Variants of a minibinder for a PRC-barrel protein

The target is a PRC-barrel domain-containing protein from Methanomassiliicoccales.

Target sequence: MELSSVDKKRVISKDGRELGVLYGSTIDTGKWTVLHILVNVSKDAAKELHIKKKLFKPIIINVSTDLVAVVGDVIQLRSTMKELDELF

Starting binder sequence: DAELQAEAASLGAEPVGGPHIRNGTLAQFYAAYRVLRRQLRRMRPSPERRRMRAVADFIRALFSN

Predicted complex (target, then binder):
Amino acid sequence: MELSSVDKKRVISKDGRELGVLYGSTIDTGKWTVLHILVNVSKDAAKELHIKKKLFKPIIINVSTDLVAVVGDVIQLRSTMKELDELF
Amino acid sequence: DAELQAEAASLGAEPVGGPHIRNGTLAQFYAAYRVLRRQLRRMRPSPERRRMRAVADFIRALFSN
């Protein structure tokens, strides 16, 4: 079985804008808590968030799980794209 | 116990902010999820088990549709 066959969930801002696709997460194994999700930021979102593109490299950002509202067919965030821009 | 420690160490990149902070891709966490589910079946009810279960459930949700 190949894990790459699992569809990566889209990550959607509160205002319905696509931030990117789920890439991974960050875990504290001392407390057993999930701290962040990792998002592979879309080309359009990177431009909107003023993130410099790296040639031949994905743009991966940390998004606190405090900002995650729903994990379903998509990952819905509590923050608008503008609010996310202000965090960077 | 040693197996669990080895699987926890395989969860990702170098710790940030402490020895217990792990980050990783979905592929790495899929493997970790399987190990966590196996360990949880062996554990008695406890606050730690509940926290580990919550992490395992969150990881499962991340790659379930």

Nothing here is measured in a lab: every structure and every outcome is a computed prediction.

In the computational model, does isoleucine in place of the binder's Leu26 tighten or loosen the complex? Neither, so the starting design remains the incumbent, the best design so far. In the binder's second helix, either residue rests against the target's Leu22 and Gly24 and forms a backbone hydrogen bond with its Tyr23. The two hydrophobic isomers appear to do the same job.

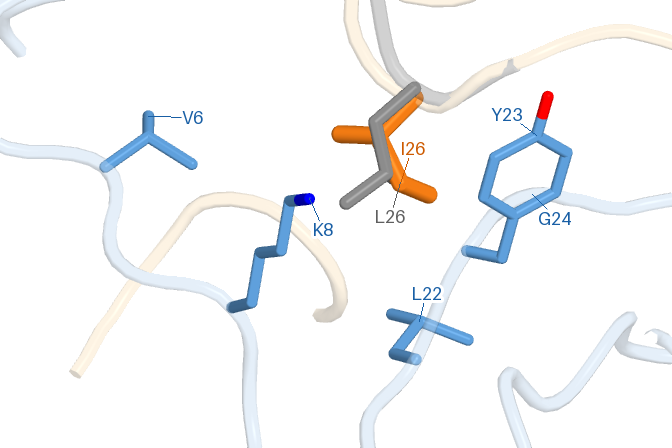
Isoleucine (orange) in place of the binder's Leu26 (gray), with target residues including Leu22, Tyr23 and Gly24 in blue. In every panel, a dashed line is a polar contact in that particular model; the text counts only contacts that most of the models share.

Does histidine in place of Asn23 reduce the binder's predicted affinity? No, it seems steady, and the incumbent stays. Asparagine, on the binder's strand, touches the target's Thr26. The larger histidine ring also reaches the target's Leu38, with no evident benefit.

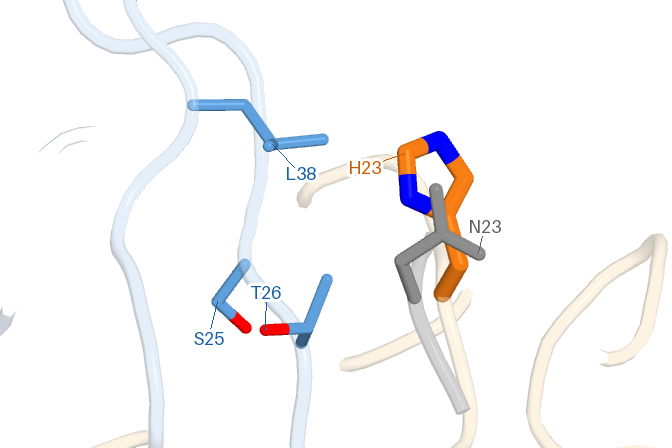
Histidine in place of the binder's Asn23, with target Ser25, Thr26 and Leu38.

Is the mutant with tryptophan in place of the binder's Met52 a predicted improvement? No, it is a step backward and is dropped. Methionine, in the third helix, lies against the target's Trp32. The mutant cannot be placed reliably on the target, so crowding by the bulky ring is only a possible explanation.

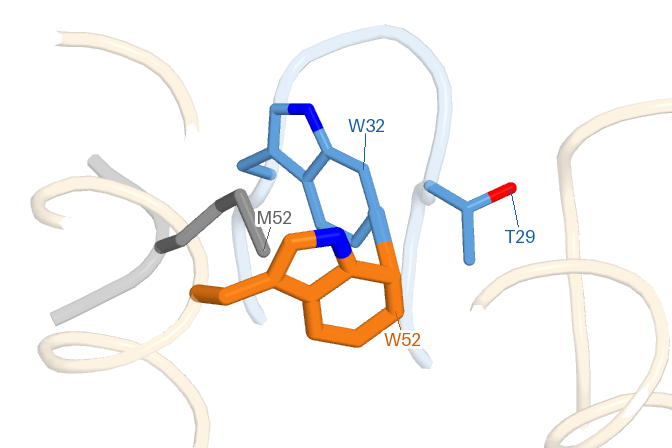
Tryptophan in place of the binder's Met52, with target Thr29 and Trp32.

Does asparagine in place of the binder's Ser64 tighten or loosen the modelled complex? Neither, and serine stays. Both residues hydrogen-bond from the terminal loop to the target's Lys9 through their backbone, which probably makes the side chain secondary.

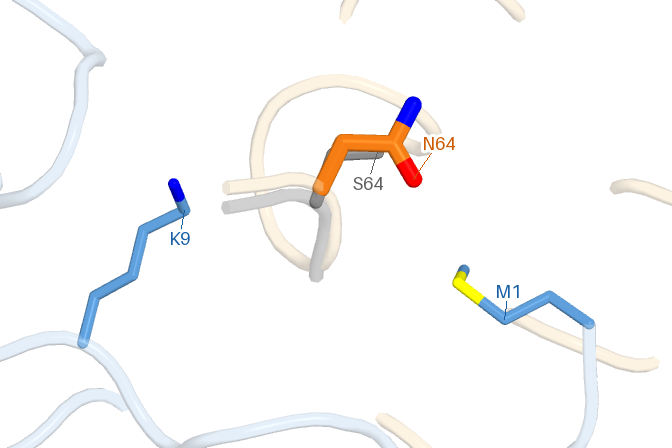
Asparagine in place of the binder's Ser64, with target Met1 and Lys9.

Does glutamate in place of Arg22 reduce the binder's computed affinity? No, it seems to hold, and the incumbent stands. This strand position loses its backbone hydrogen bond with the target's Ile27 and only grazes target Ser25 and Thr26. Binder Ile21 also leaves target Leu35, while binder Phe63 meets target Met1. Despite the charge reversal, these changes may roughly cancel.

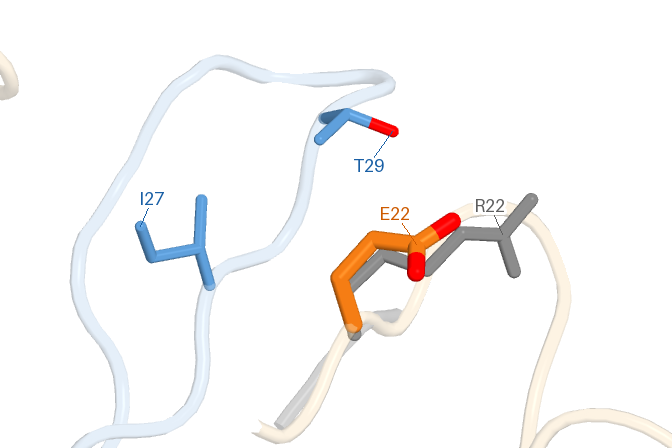
Glutamate in place of the binder's Arg22, with target Ile27 and Thr29.

Is serine in place of the binder's Val55 expected to improve binding? No, it is on par and is not kept. Valine, in the third helix, nestles against the target's Trp32, Thr33 and Val34, which the small, polar serine hardly reaches. Contacts shift elsewhere too, and new ones from binder Ala8 and Val35 to target Trp32 may compensate.

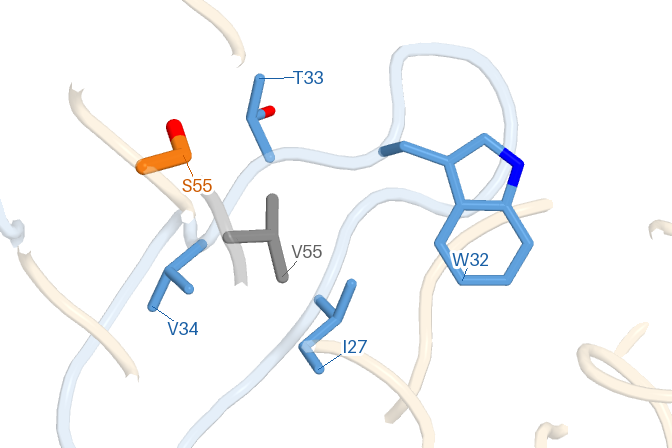
Serine in place of the binder's Val55, with target Trp32, Thr33 and Val34.

In the model, does lysine in place of the binder's Ala27 tighten or loosen the complex? Neither, so alanine remains. This second-helix position gives up its contact with the target's Leu3, while binder Leu4 gains one with target Trp32. Lysine finds no lasting partner, perhaps because its charge is better suited to water.

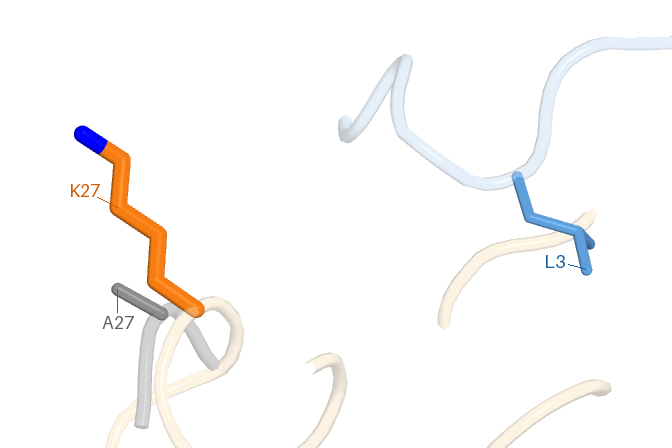
Lysine in place of the binder's Ala27, with target Leu3.

Does proline in place of Leu36 reduce the binder's predicted affinity? No, it seems level, and leucine is retained. Both residues touch the target's Trp32 from the second helix, although proline usually strains a helix. Binder His20 and Ile21 lose some contacts, possibly offset as binder Ile59 meets target Val34 and binder Leu62 meets target Ile37 and Val71.

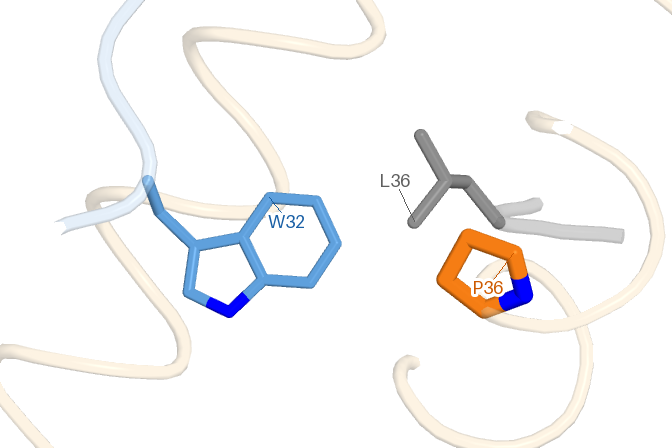
Proline in place of the binder's Leu36, with target Trp32.

Is the mutant with histidine in place of the binder's Ile21 a computed improvement? No, it is on par, leaving the incumbent in place. Histidine lies against the target's Asp28 and Leu35 just as isoleucine does. With one charged and one hydrophobic neighbour, this strand site appears to tolerate some polarity.

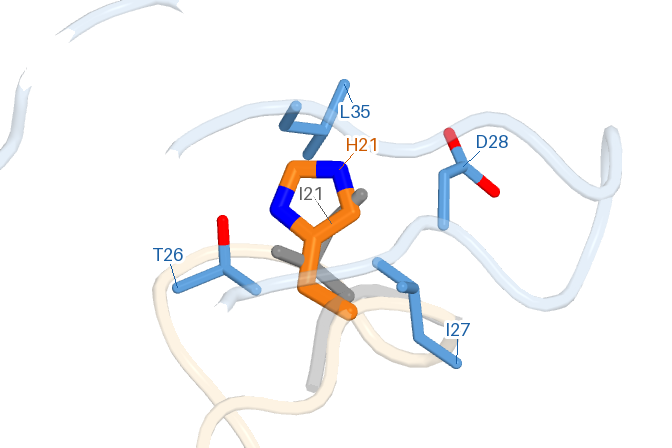
Histidine in place of the binder's Ile21, with target Asp28 and Leu35.

Does lysine in place of the binder's Ile21 tighten or loosen the modelled complex? Neither, and it is not carried forward. Lysine keeps the contact with the target's Leu35, plausibly through its hydrocarbon stem. It loses the one with target Asp28, so opposite charges nearby do not guarantee a salt bridge.

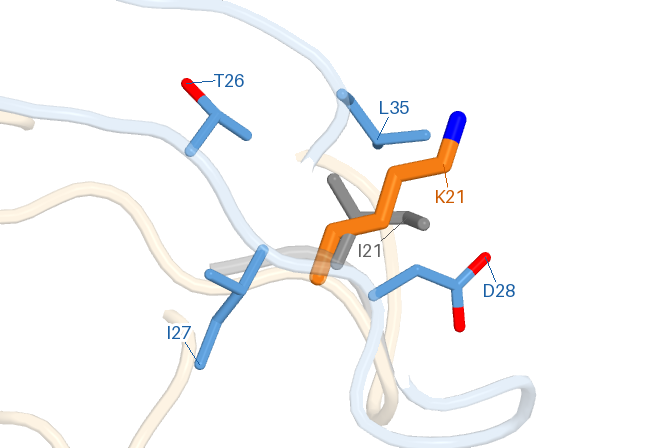
Lysine in place of the binder's Ile21, with target Asp28 and Leu35.

Do valine in place of Ile21 and leucine in place of Ala32 together reduce the binder's predicted affinity? No, it seems to increase greatly, and this mutant becomes the incumbent. Valine keeps the contacts with target Asp28 and Leu35. Leucine, in the second helix, brushes target Ile27, where alanine has no consistent contact. Binder Leu4 also gains target Trp32, and binder Phe29 gains target Thr26. Valine suits strands and leucine may fill space within the binder, but these modest contact changes do not explain so large a gain, and neither replacement can be credited alone.

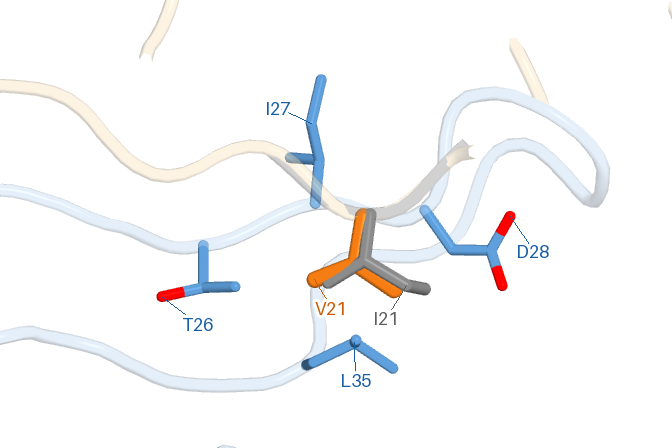
Valine in place of the binder's Ile21, with target Asp28 and Leu35.

Is tyrosine in place of the binder's Phe63 expected to improve on the incumbent? No, it is a large step backward and is discarded. Phenylalanine, at the end of the third helix, touches the target's Leu3, and tyrosine adds the target's Met1 and Val6. These neighbours are all hydrophobic, so the cost may lie in burying a hydroxyl group without a hydrogen-bonding partner.

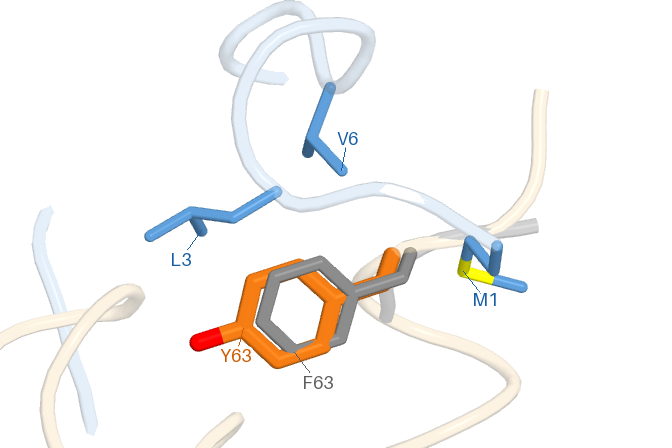
Tyrosine in place of the binder's Phe63, with target Met1, Leu3 and Val6.

In the model, do phenylalanine in place of the binder's Leu26 and tyrosine in place of its Ala61 tighten or loosen the complex? They loosen it greatly, and neither is kept. In the incumbent, Leu26 fits against target Lys8, Leu22, Tyr23 and Gly24. Ala61, in the third helix, touches target Val71 and hydrogen-bonds through its backbone to target Lys9. The mutant has no dependable bound arrangement to inspect. Two added rings may overfill this region, but their effects cannot be separated.

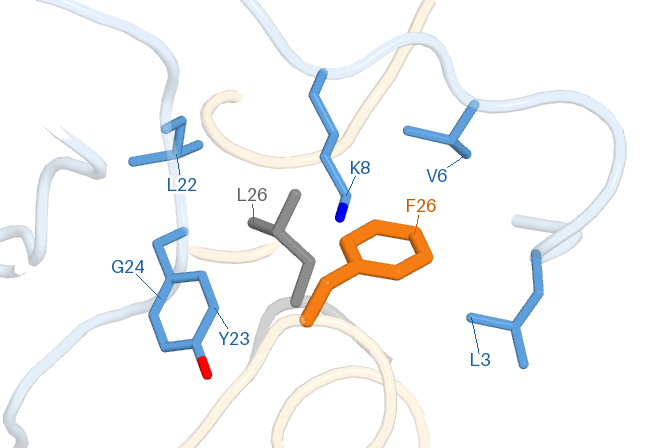
Phenylalanine in place of the binder's Leu26, with target Lys8, Leu22, Tyr23 and Gly24.

Does phenylalanine in place of the binder's Gly24 reduce its computed affinity? No, affinity seems to increase, making this the new incumbent. The strand keeps its backbone hydrogen bond with the target's Ser25, and the ring now covers the target's Ile27 and Thr29. Binder Asn23 gains a hydrogen bond to target Thr26 and a contact with target Leu38, though binder Leu26 and Phe29 lose some contacts. Phenylalanine probably helps by burying surface and by steadying a strand that glycine leaves flexible.

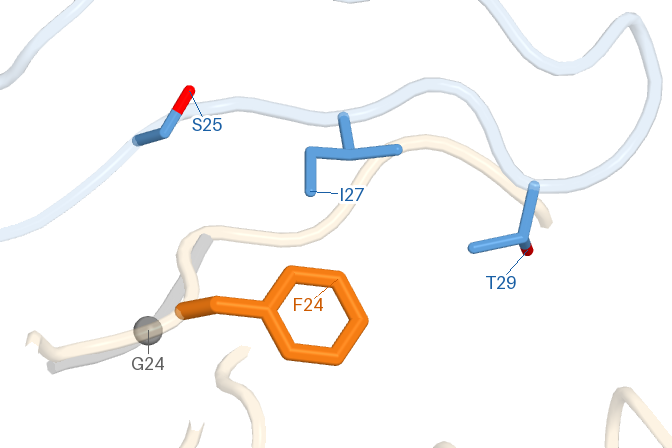
Phenylalanine in place of the binder's Gly24, with target Ser25, Ile27 and Thr29.

Is the mutant with glycine in place of the binder's Arg51 a predicted improvement? No, it is a step backward, so arginine stays. From the third helix, arginine hydrogen-bonds to the backbone of target Lys31 and leans on target Trp32. Glycine loses the bond and scarcely meets the ring, and it may also destabilize the helix. Contacts gained elsewhere apparently fail to compensate.

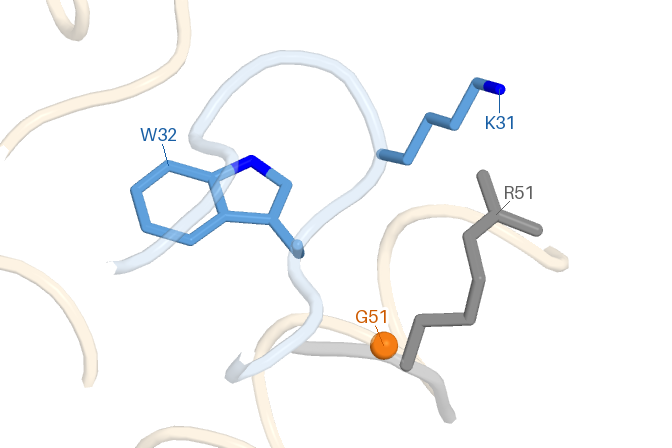
Glycine in place of the binder's Arg51, with target Lys31 and Trp32.

Does leucine in place of the binder's Phe29 tighten or loosen the modelled complex? It tightens it, and this mutant takes over as incumbent. Both residues sit against the target's Gly24 and Ser25 from the second helix, so their own contacts do not explain the gain. The smaller leucine may let its surroundings settle: binder Leu26 gains target Tyr23 and binder Phe63 gains target Leu3, although binder Leu62 leaves target Val71.

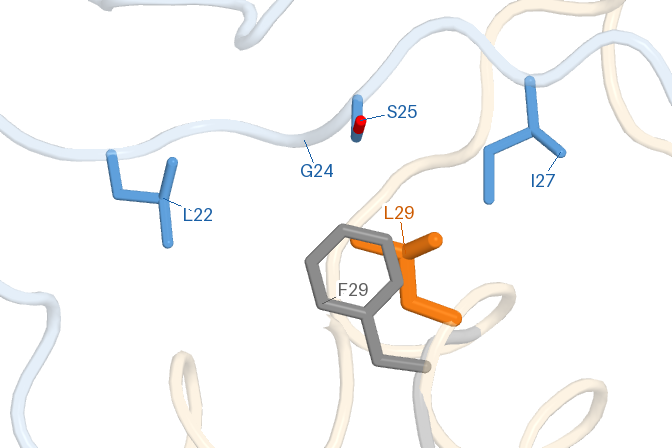
Leucine in place of the binder's Phe29, with target Leu22, Gly24, Ser25 and Ile27.

Do isoleucine in place of Arg22 and phenylalanine in place of Leu26 reduce the binder's predicted affinity? Yes, it seems to decrease, and the incumbent stands. The two positions keep their backbone hydrogen bonds with target Ile27 and Tyr23, respectively. The new ring reaches target Leu3 and Val6 but does not lie against Tyr23 as leucine does, and binder Gln5 loses a hydrogen bond to target Thr29. The ring may fit poorly, but either replacement could be responsible.

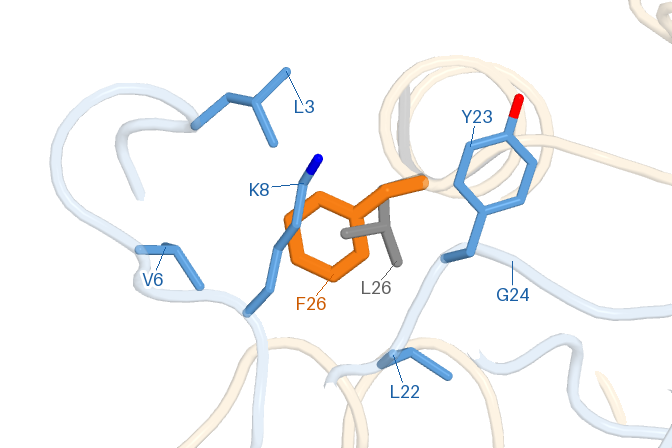
Phenylalanine in place of the binder's Leu26, with target Leu3, Val6, Lys8, Leu22 and Tyr23.

The best design overall carries valine in place of Ile21, phenylalanine in place of Gly24, and leucine in place of both Phe29 and Ala32. It is predicted to bind far better than the starting design, and its interface is modelled with confidence.

Its sequence: DAELQAEAASLGAEPVGGPHVRNFTLAQLYALYRVLRRQLRRMRPSPERRRMRAVADFIRALFSN

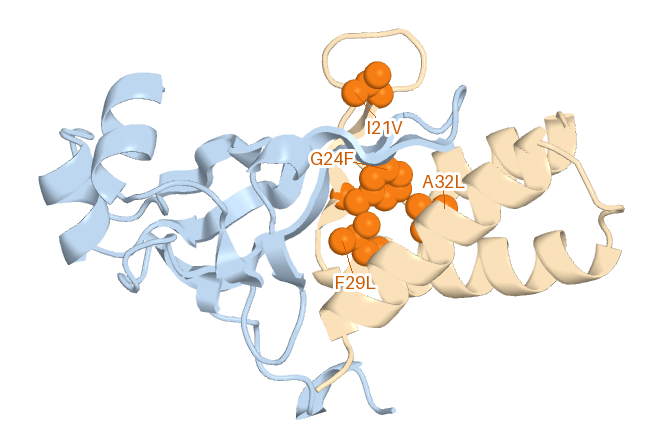
The final complex, with the target pale blue, the binder pale orange and the binder's Val21, Phe24, Leu29 and Leu32 side chains as orange spheres.

The predictions favor a binder that pairs backbone to backbone with the target, using positions 20, 22, 24 and 26 to meet the target's Thr29, Ile27, Ser25 and Tyr23. Along this stretch, binder positions 21 to 23 tolerate varied side chains, while position 24 does better with phenylalanine over the target's Ile27 and Thr29 than with glycine. In the binder's second helix, the predictions favor medium aliphatic residues: leucine or isoleucine at 26, leucine at 29, and leucine at 32, the last supported only together with valine at 21.

Around the target's Trp32, the favored binder keeps a hydrogen-bonding arginine at 51 and a flexible methionine at 52, while positions 36 and 55 are more forgiving. Farther along, binder Phe58 and Leu62 provide hydrophobic contacts whose importance is untested, and binder Phe63 offers a nonpolar ring to the target's Met1, Leu3 and Val6. The predictions argue against glycine at binder position 51, tryptophan at 52 and especially tyrosine at 63. They also disfavor phenylalanine at 26 combined with either tyrosine at 61 or isoleucine at 22.